Q: The target is a uridine/cytidine kinase from Cytophagales, and the binder is a nanobody. Where do they meet?

Target: MLTLRYNYFEIIIPQSLYFNILSELCRNSKTKFYQVKPNQKPFIIGITGGSASGKTMFLNQLLKSFLQDEICLISQDNYYRNRKDQEVDAHGYINFDDPKSLDLHQYALDVQTIHAGKSFQKLEYTFNNPNIVPTMMTFEPKPIIVVEGLFVLYYKEIADSLDLKIFIDAKCKLRLDRRIKRDGQERGYGEVEEVIYRWNNHVEPAFQKYVKPYRKHSDIVIPNNVHFEKGLEVLVGYLRSKI

Starting nanobody: EVQLVESGGGLVQPGGSLRLSCAASGFTLTTDDNIHWVRRAPGKGEELVARLLLFTGITYYADSVKGRFTISADISKNTAYLQMNSLRVEDTAVYYCAREEVDIRRYSGAYRFYHWGQGTLVTVSS

This is the structural model for those sequences.
Amino acid sequence: MLTLRYNYFEIIIPQSLYFNILSELCRNSKTKFYQVKPNQKPFIIGITGGSASGKTMFLNQLLKSFLQDEICLISQDNYYRNRKDQEVDAHGYINFDDPKSLDLHQYALDVQTIHAGKSFQKLEYTFNNPNIVPTMMTFEPKPIIVVEGLFVLYYKEIADSLDLKIFIDAKCKLRLDRRIKRDGQERGYGEVEEVIYRWNNHVEPAFQKYVKPYRKHSDIVIPNNVHFEKGLEVLVGYLRSKI
Amino acid sequence: EVQLVESGGGLVQPGGSLRLSCAASGFTLTTDDNIHWVRRAPGKGEELVARLLLFTGITYYADSVKGRFTISADISKNTAYLQMNSLRVEDTAVYYCAREEVDIRRYSGAYRFYHWGQGTLVTVSS
Repeated sequence: MLTLRYNYFEIIIPQSLYFNILSELCRNSKTKFYQVKPNQKPFIIGITGGSASGKTMFLNQLLKSFLQDEICLISQDNYYRNRKDQEVDAHGYINFDDPKSLDLHQYALDVQTIHAGKSFQKLEYTFNNPNIVPTMMTFEPKPIIVVEGLFVLYYKEIADSLDLKIFIDAKCKLRLDRRIKRDGQERGYGEVEEVIYRWNNHVEPAFQKYVKPYRKHSDIVIPNNVHFEKGLEVLVGYLRSKI
Repeated sequence: EVQLVESGGGLVQPGGSLRLSCAASGFTLTTDDNIHWVRRAPGKGEELVARLLLFTGITYYADSVKGRFTISADISKNTAYLQMNSLRVEDTAVYYCAREEVDIRRYSGAYRFYHWGQGTLVTVSS
């Protein structure tokens, strides 16, 4: 059995079946479904939204709607600066919702590289999880490129590279309730106070300053107060035309 | 243990029909799952035949089977299906059912994980 590491849990997959499926699906898809026509460049979409807006769940279903050779994700989460280089606030917390916590310039350069049809490599950012050995990631151009993060519409060098700009929207109270439920269940009552502190002092101020003002610059707003299934279906249908 | 068990294969004449089943055990199918049917013909590589995206209900079919095959699932029975109609000799293959998972915190598509069964043989012959 091959145990594959993935955020916070392990999946057991028979090694012979895993290797055969991955190898053959990639090969067959390349010859039938994934050939990029000559002279076509990647179609780059940007996806943003506030913390706990459901952006992560939306991304998961978007990637699941396409095959490996059809779509590539370049997530903002891989661009955090080393923890030792982070600023600490008055209460001893790192503000990961501050643009300074990230190397946005390198993010923009990597986006421009893939848009030009060139590959790049980047070491995986593991959030200092000791159970994860970082892997050198290779990003190759695909017909669809997804650029995702809080600042992808804010940071002009990234925003100007996007062919389509998407905003995942949820009400402020709903986002806070989602964040508390997620983090409180994992961490107990003392950590609920930390979650509320980070919300009031990092998350919401960053949303008001760097995310919310750029909603009006998006091409598509997808609401997620209840669910996003129909919005996703429309987007997937449109993106199929770019393959 | 996590298992997918395919059934419903067999010998059938050209123009006939078969319904393949893929029963999940050790886990429950949810709307977050994607189901694939993949086939391997003798002496050939593997071909992705059909996909079902349970979250949206979107289906995908290989051009070779469009209009003849239908993928579906019944979550209450923890089972996926492939209805195969108007079968041709070239549909002869071992058919595999697979469950796809995606880890979005990493390199896109590099962390796609599959569980699949041991397959069921479909032979289309006069």

A: On a largely helical surface around target residues 56–68, flanked by strands and another helix. All structures and binding changes here are computed, with none measured. Numbering runs sequentially along each chain.

Q: The first round is R51W in CDR2, where arginine hydrogen-bonds to the target's K64 backbone and touches L67. What happens?

A: Predicted binding is about level, so the start remains the working design. Tryptophan loses both contacts but rests against target S65 in a shifted pose, which may compensate.

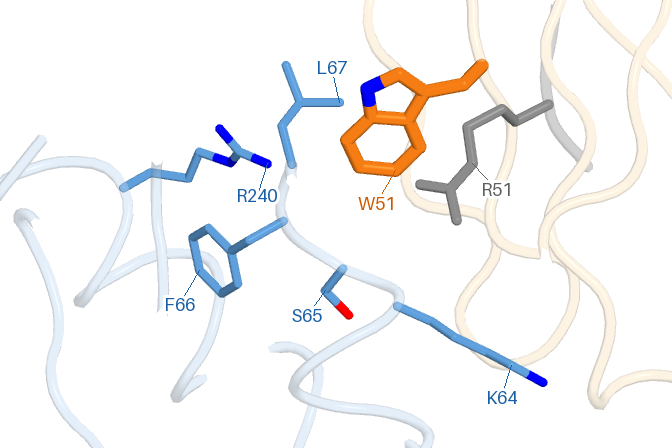
R51W near target K64, S65 and L67, with the old side chain gray, the new one orange and target residues blue. These views use one predicted model apiece and draw its polar contacts as dashes; the text counts only contacts that most of the models share.

Q: And L53W, at a CDR2 leucine lying against target S65?

A: It underperforms in silico. No reliable pose emerges; perhaps tryptophan is too bulky here.

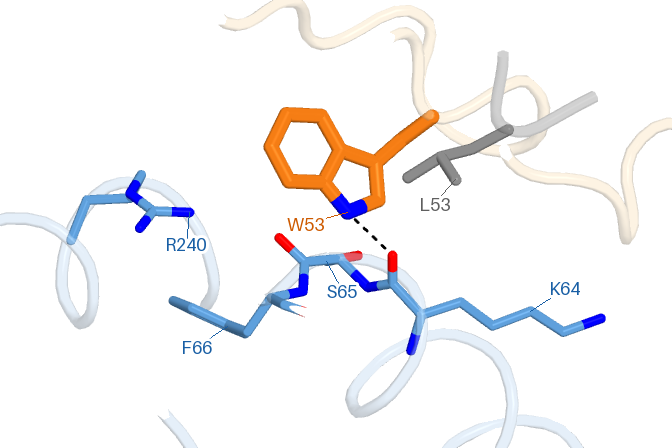
L53W beside target K64 and S65.

Q: In CDR3, Y107 leans on target M137. What does Y107R do?

A: The predicted effect is neutral, and it is not kept. Arginine only grazes target N78, suggesting that the tyrosine's contact matters little.

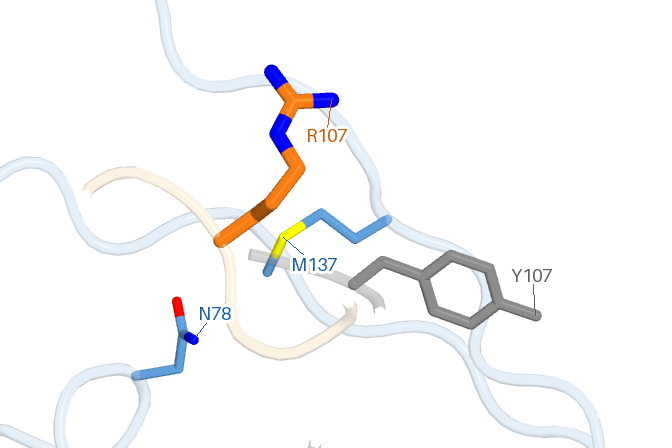
Y107R near target N78 and M137, with the old binder overlaid on the new pose.

Q: CDR2's F55 nestles among target Q61, F228, E229 and L232. What about F55L?

A: Predicted affinity decreases. The binder's placement becomes uncertain, but leucine plausibly covers this patch less fully than a ring.

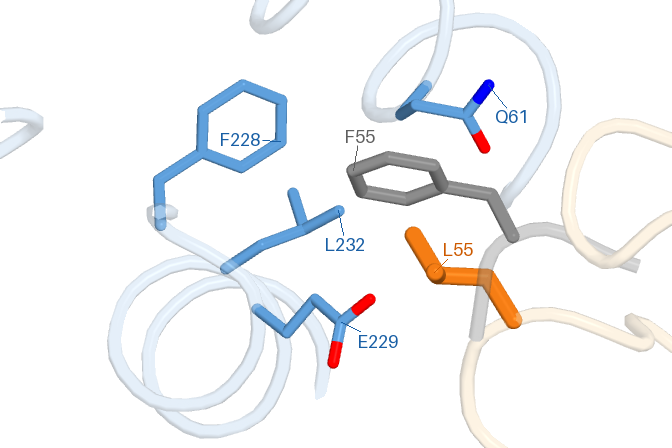
F55L among target Q61, F228, E229 and L232.

Q: R51F+R112I replaces the arginine bonded to target K64 and a CDR3 arginine that bonds to the target's L63 and F66 backbones and touches Q68. The result?

A: The pair is inferior by the score, with no dependable pose. Neither new side chain can form those hydrogen bonds, though their separate effects are unknown.

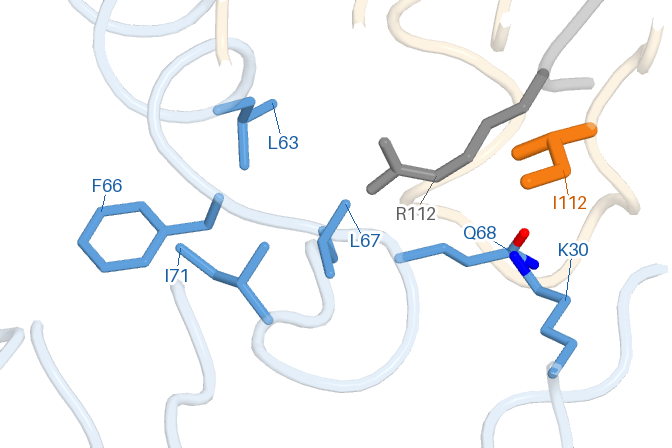
R112I near target L63, F66 and Q68.

Q: L53V+A110G trims the leucine on target S65 and a CDR3 alanine with no lasting contact. How does it fare?

A: Predicted binding is stronger, and this becomes the working design. Valine still meets target S65, and glycine brushes L63. As the pose adjusts, binder R51, R105 and R106 gain hydrogen bonds to the target's F66 backbone, T56 and V133 backbone, respectively. Smaller residues may let the loops settle, but neither substitution can be credited alone.

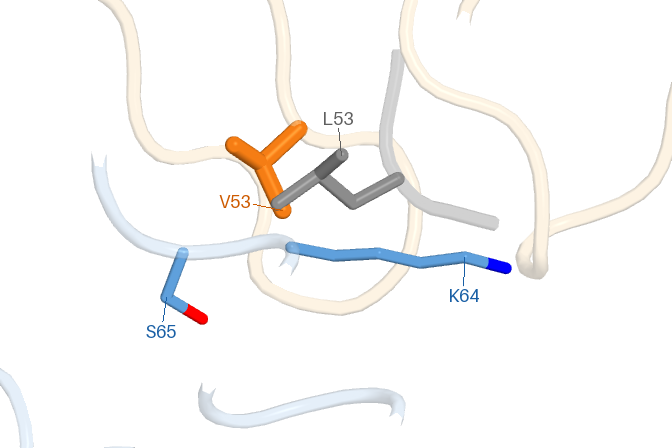
L53V beside target K64 and S65.

Q: CDR3's R105 now bonds to target T56 and forms a salt bridge with D77. What follows from R105Y?

A: Predicted affinity increases, and the substitution is carried forward. Tyrosine keeps a hydrogen bond to target T56 and lies against R5 and S75. Binder S108 gains a bond to the target's T138 backbone, while R106 loses its bond to V133. A neutral ring may suit the neighbourhood of target R5 better than another positive charge.

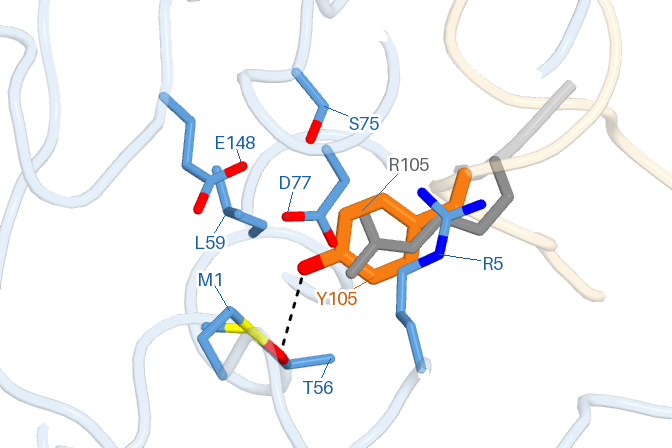
R105Y among target R5, T56, S75 and D77.

Q: Binder Y107 now just skims target T135 and M137. What about Y107K?

A: The predicted effect is negative. Lysine finds no stable partner and the pose moves, but such faint contacts don't explain the decline.

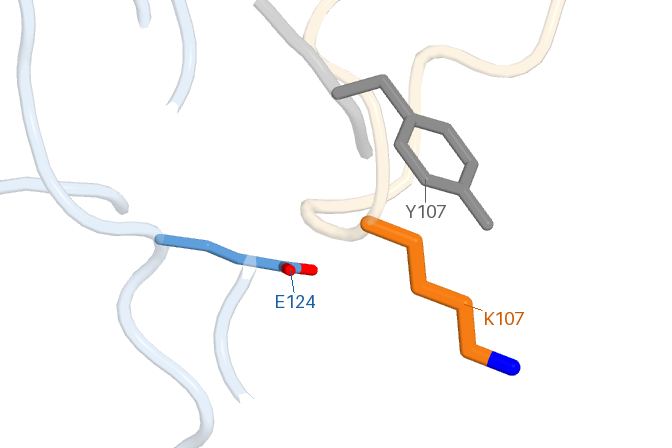
Y107K near target E124, with the old binder overlaid on the new pose.

Q: And Y114W, where CDR3's tyrosine lightly touches target I21 and L22?

A: Predicted binding is weaker. Tryptophan merely brushes target L22, so its bulk may move the binder without adding useful packing.

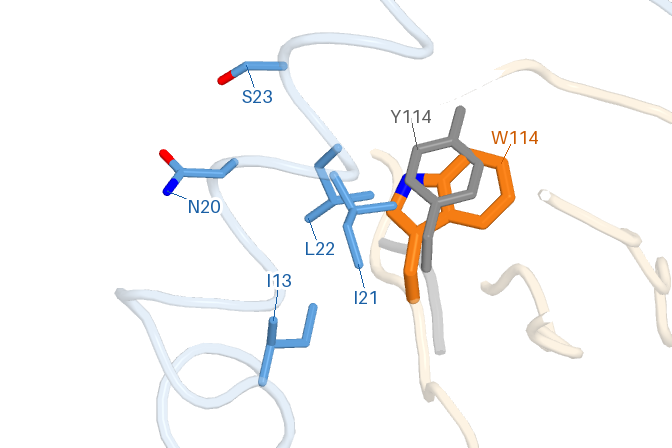
Y114W near target I21 and L22.

Q: Y105R+R112S changes the tyrosine on target R5, T56 and S75, and the arginine on target L63, F66 and Q68. What happens?

A: Predicted affinity decreases sharply, leaving no trustworthy pose. Reversing the favorable R105Y probably contributes, and serine may be too short to reach the backbone that arginine holds.

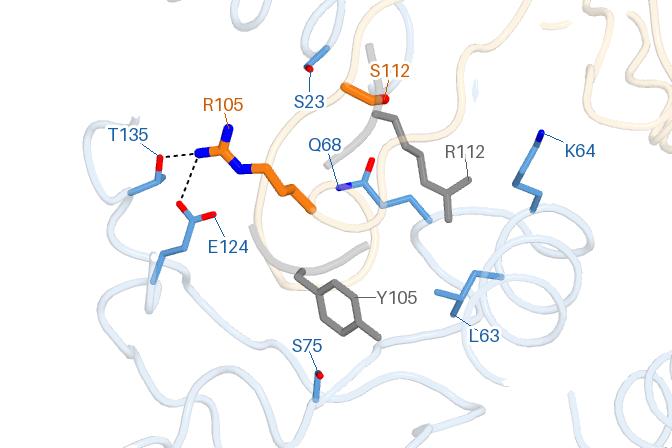
Y105R+R112S with target L63, Q68 and S75.

Q: CDR3's E100 hardly reaches target K64. How does E100F do?

A: It is far inferior by the score. The ring presses against target K64 and the binder shifts, gaining contacts with target L67 and Q68 but losing hydrogen bonds to Q61 and T138. Bulk, or the loss of a negative charge near lysine, may be responsible.

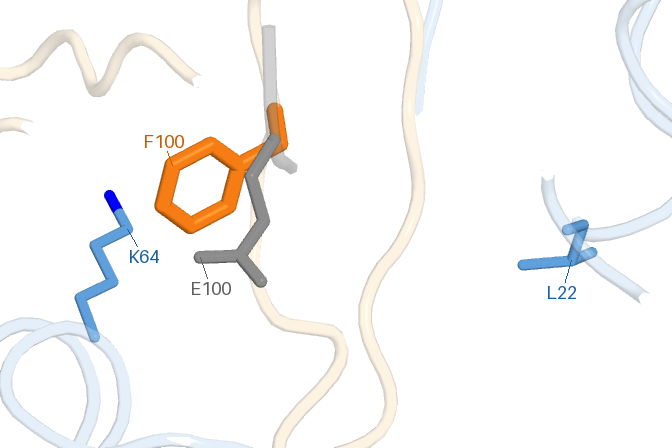
E100F near target L22 and K64.

Q: The binder's own T56, in CDR2, grazes target E229, L232 and E233. What does T56L bring?

A: It outperforms in silico and joins the working design. Leucine settles against target L232, E233 and V236, although binder I58 loses its contact with V236. A longer, nonpolar side chain likely suits this helix's hydrophobic face.

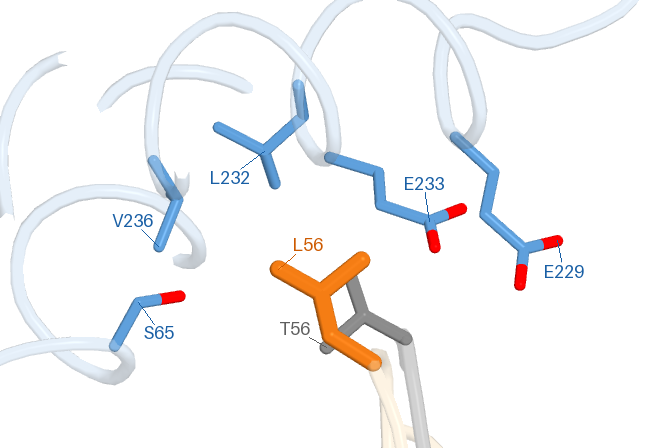
T56L beside target L232, E233 and V236.

Q: What about E100Y, at that glutamate on the edge of target K64?

A: Predicted binding is weaker. Tyrosine hydrogen-bonds to the target's K64 backbone, while binder R51 loses its bonds to K64 and F66. Both rings tried here seem to disturb neighbouring interactions.

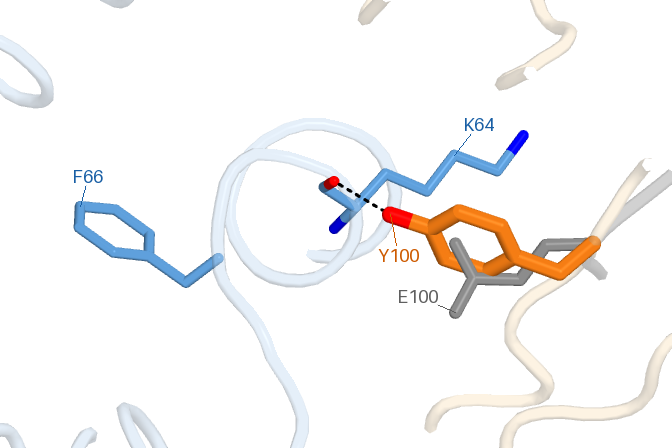
E100Y near target K64 and F66.

Q: D32E+R106Q alters a CDR1 aspartate with a backbone hydrogen bond to target K64, and a CDR3 arginine salt-bridged to target E124. The outcome?

A: Predicted affinity is essentially unchanged, so neither is kept. E32 adds contacts with target M57 and Q61, while Q106 trades the salt bridge for contact with target Y6. Gains and losses may cancel.

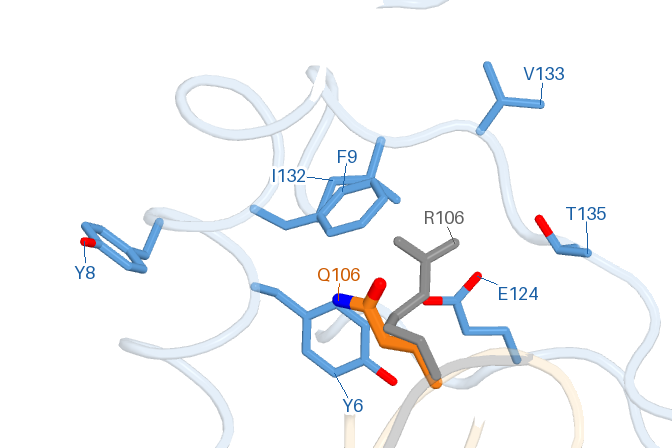
R106Q near target Y6 and E124.

Q: And D32Y+R112F, changing that aspartate at target K64 and the arginine bonded to the target's L63 and F66 backbones?

A: It roughly ties by the score, and the working design stands. Y32 adds contacts with target M57 and Q61; F112 loses the hydrogen bonds but lies against target L63 and Q68. The added packing may offset that loss.

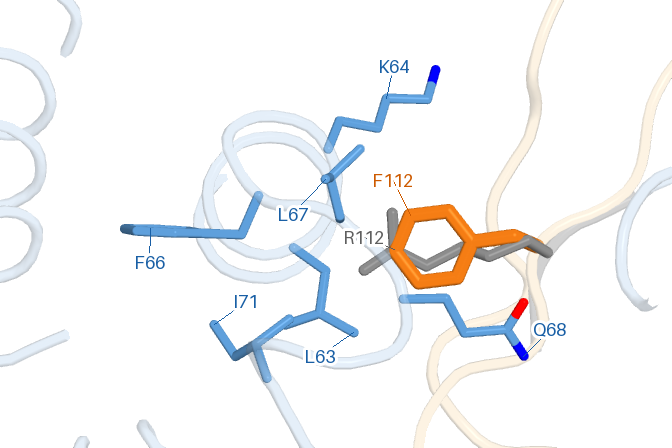
R112F near target L63, F66 and Q68.

Q: F55Y adds a hydroxyl to the ring among target Q61, F228, E229 and L232. What changes?

A: The predicted effect is negligible, and phenylalanine stays. Tyrosine touches the same residues, suggesting that the ring is what matters.

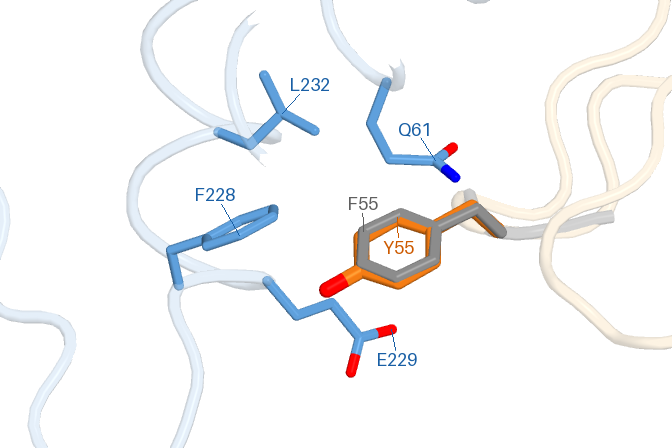
F55Y among target Q61, F228, E229 and L232.

Q: Which design ranks highest overall?

A: The one carrying L53V+T56L+R105Y+A110G. It is far superior to the start by the score, and its interface is confidently predicted.

Final nanobody: EVQLVESGGGLVQPGGSLRLSCAASGFTLTTDDNIHWVRRAPGKGEELVARLVLFLGITYYADSVKGRFTISADISKNTAYLQMNSLRVEDTAVYYCAREEVDIYRYSGGYRFYHWGQGTLVTVSS

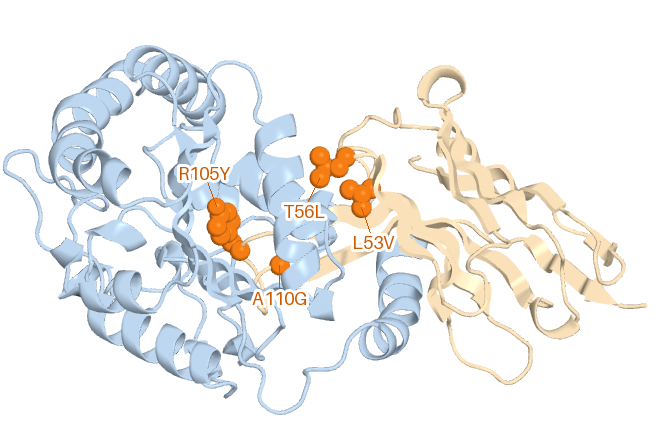
The final complex, with the target pale blue, the binder pale orange and side chains that differ from the start as orange spheres.

Q: So what does this target want from a binder?

A: The predictions favor an interface carried by CDR2 and CDR3. In CDR2, they favor an aromatic ring at 55 and leucine at 56 against the target's hydrophobic F228, L232 and V236. Compact V53 is favored together with CDR3's G110. In CDR3, they prefer tyrosine to arginine at 105, where it hydrogen-bonds to target R5 and T56. Binder V102 and I104 add nonpolar packing on the central helix, though neither is varied.

Binder R51 and R112 hold the target backbone at L63, K64 and F66. Some variants with aromatics there break even, but none comes out ahead. The predictions argue against rings at binder position 100, tryptophan at 53 or 114, leucine at 55, lysine at 107, and the pairs R51F+R112I and Y105R+R112S.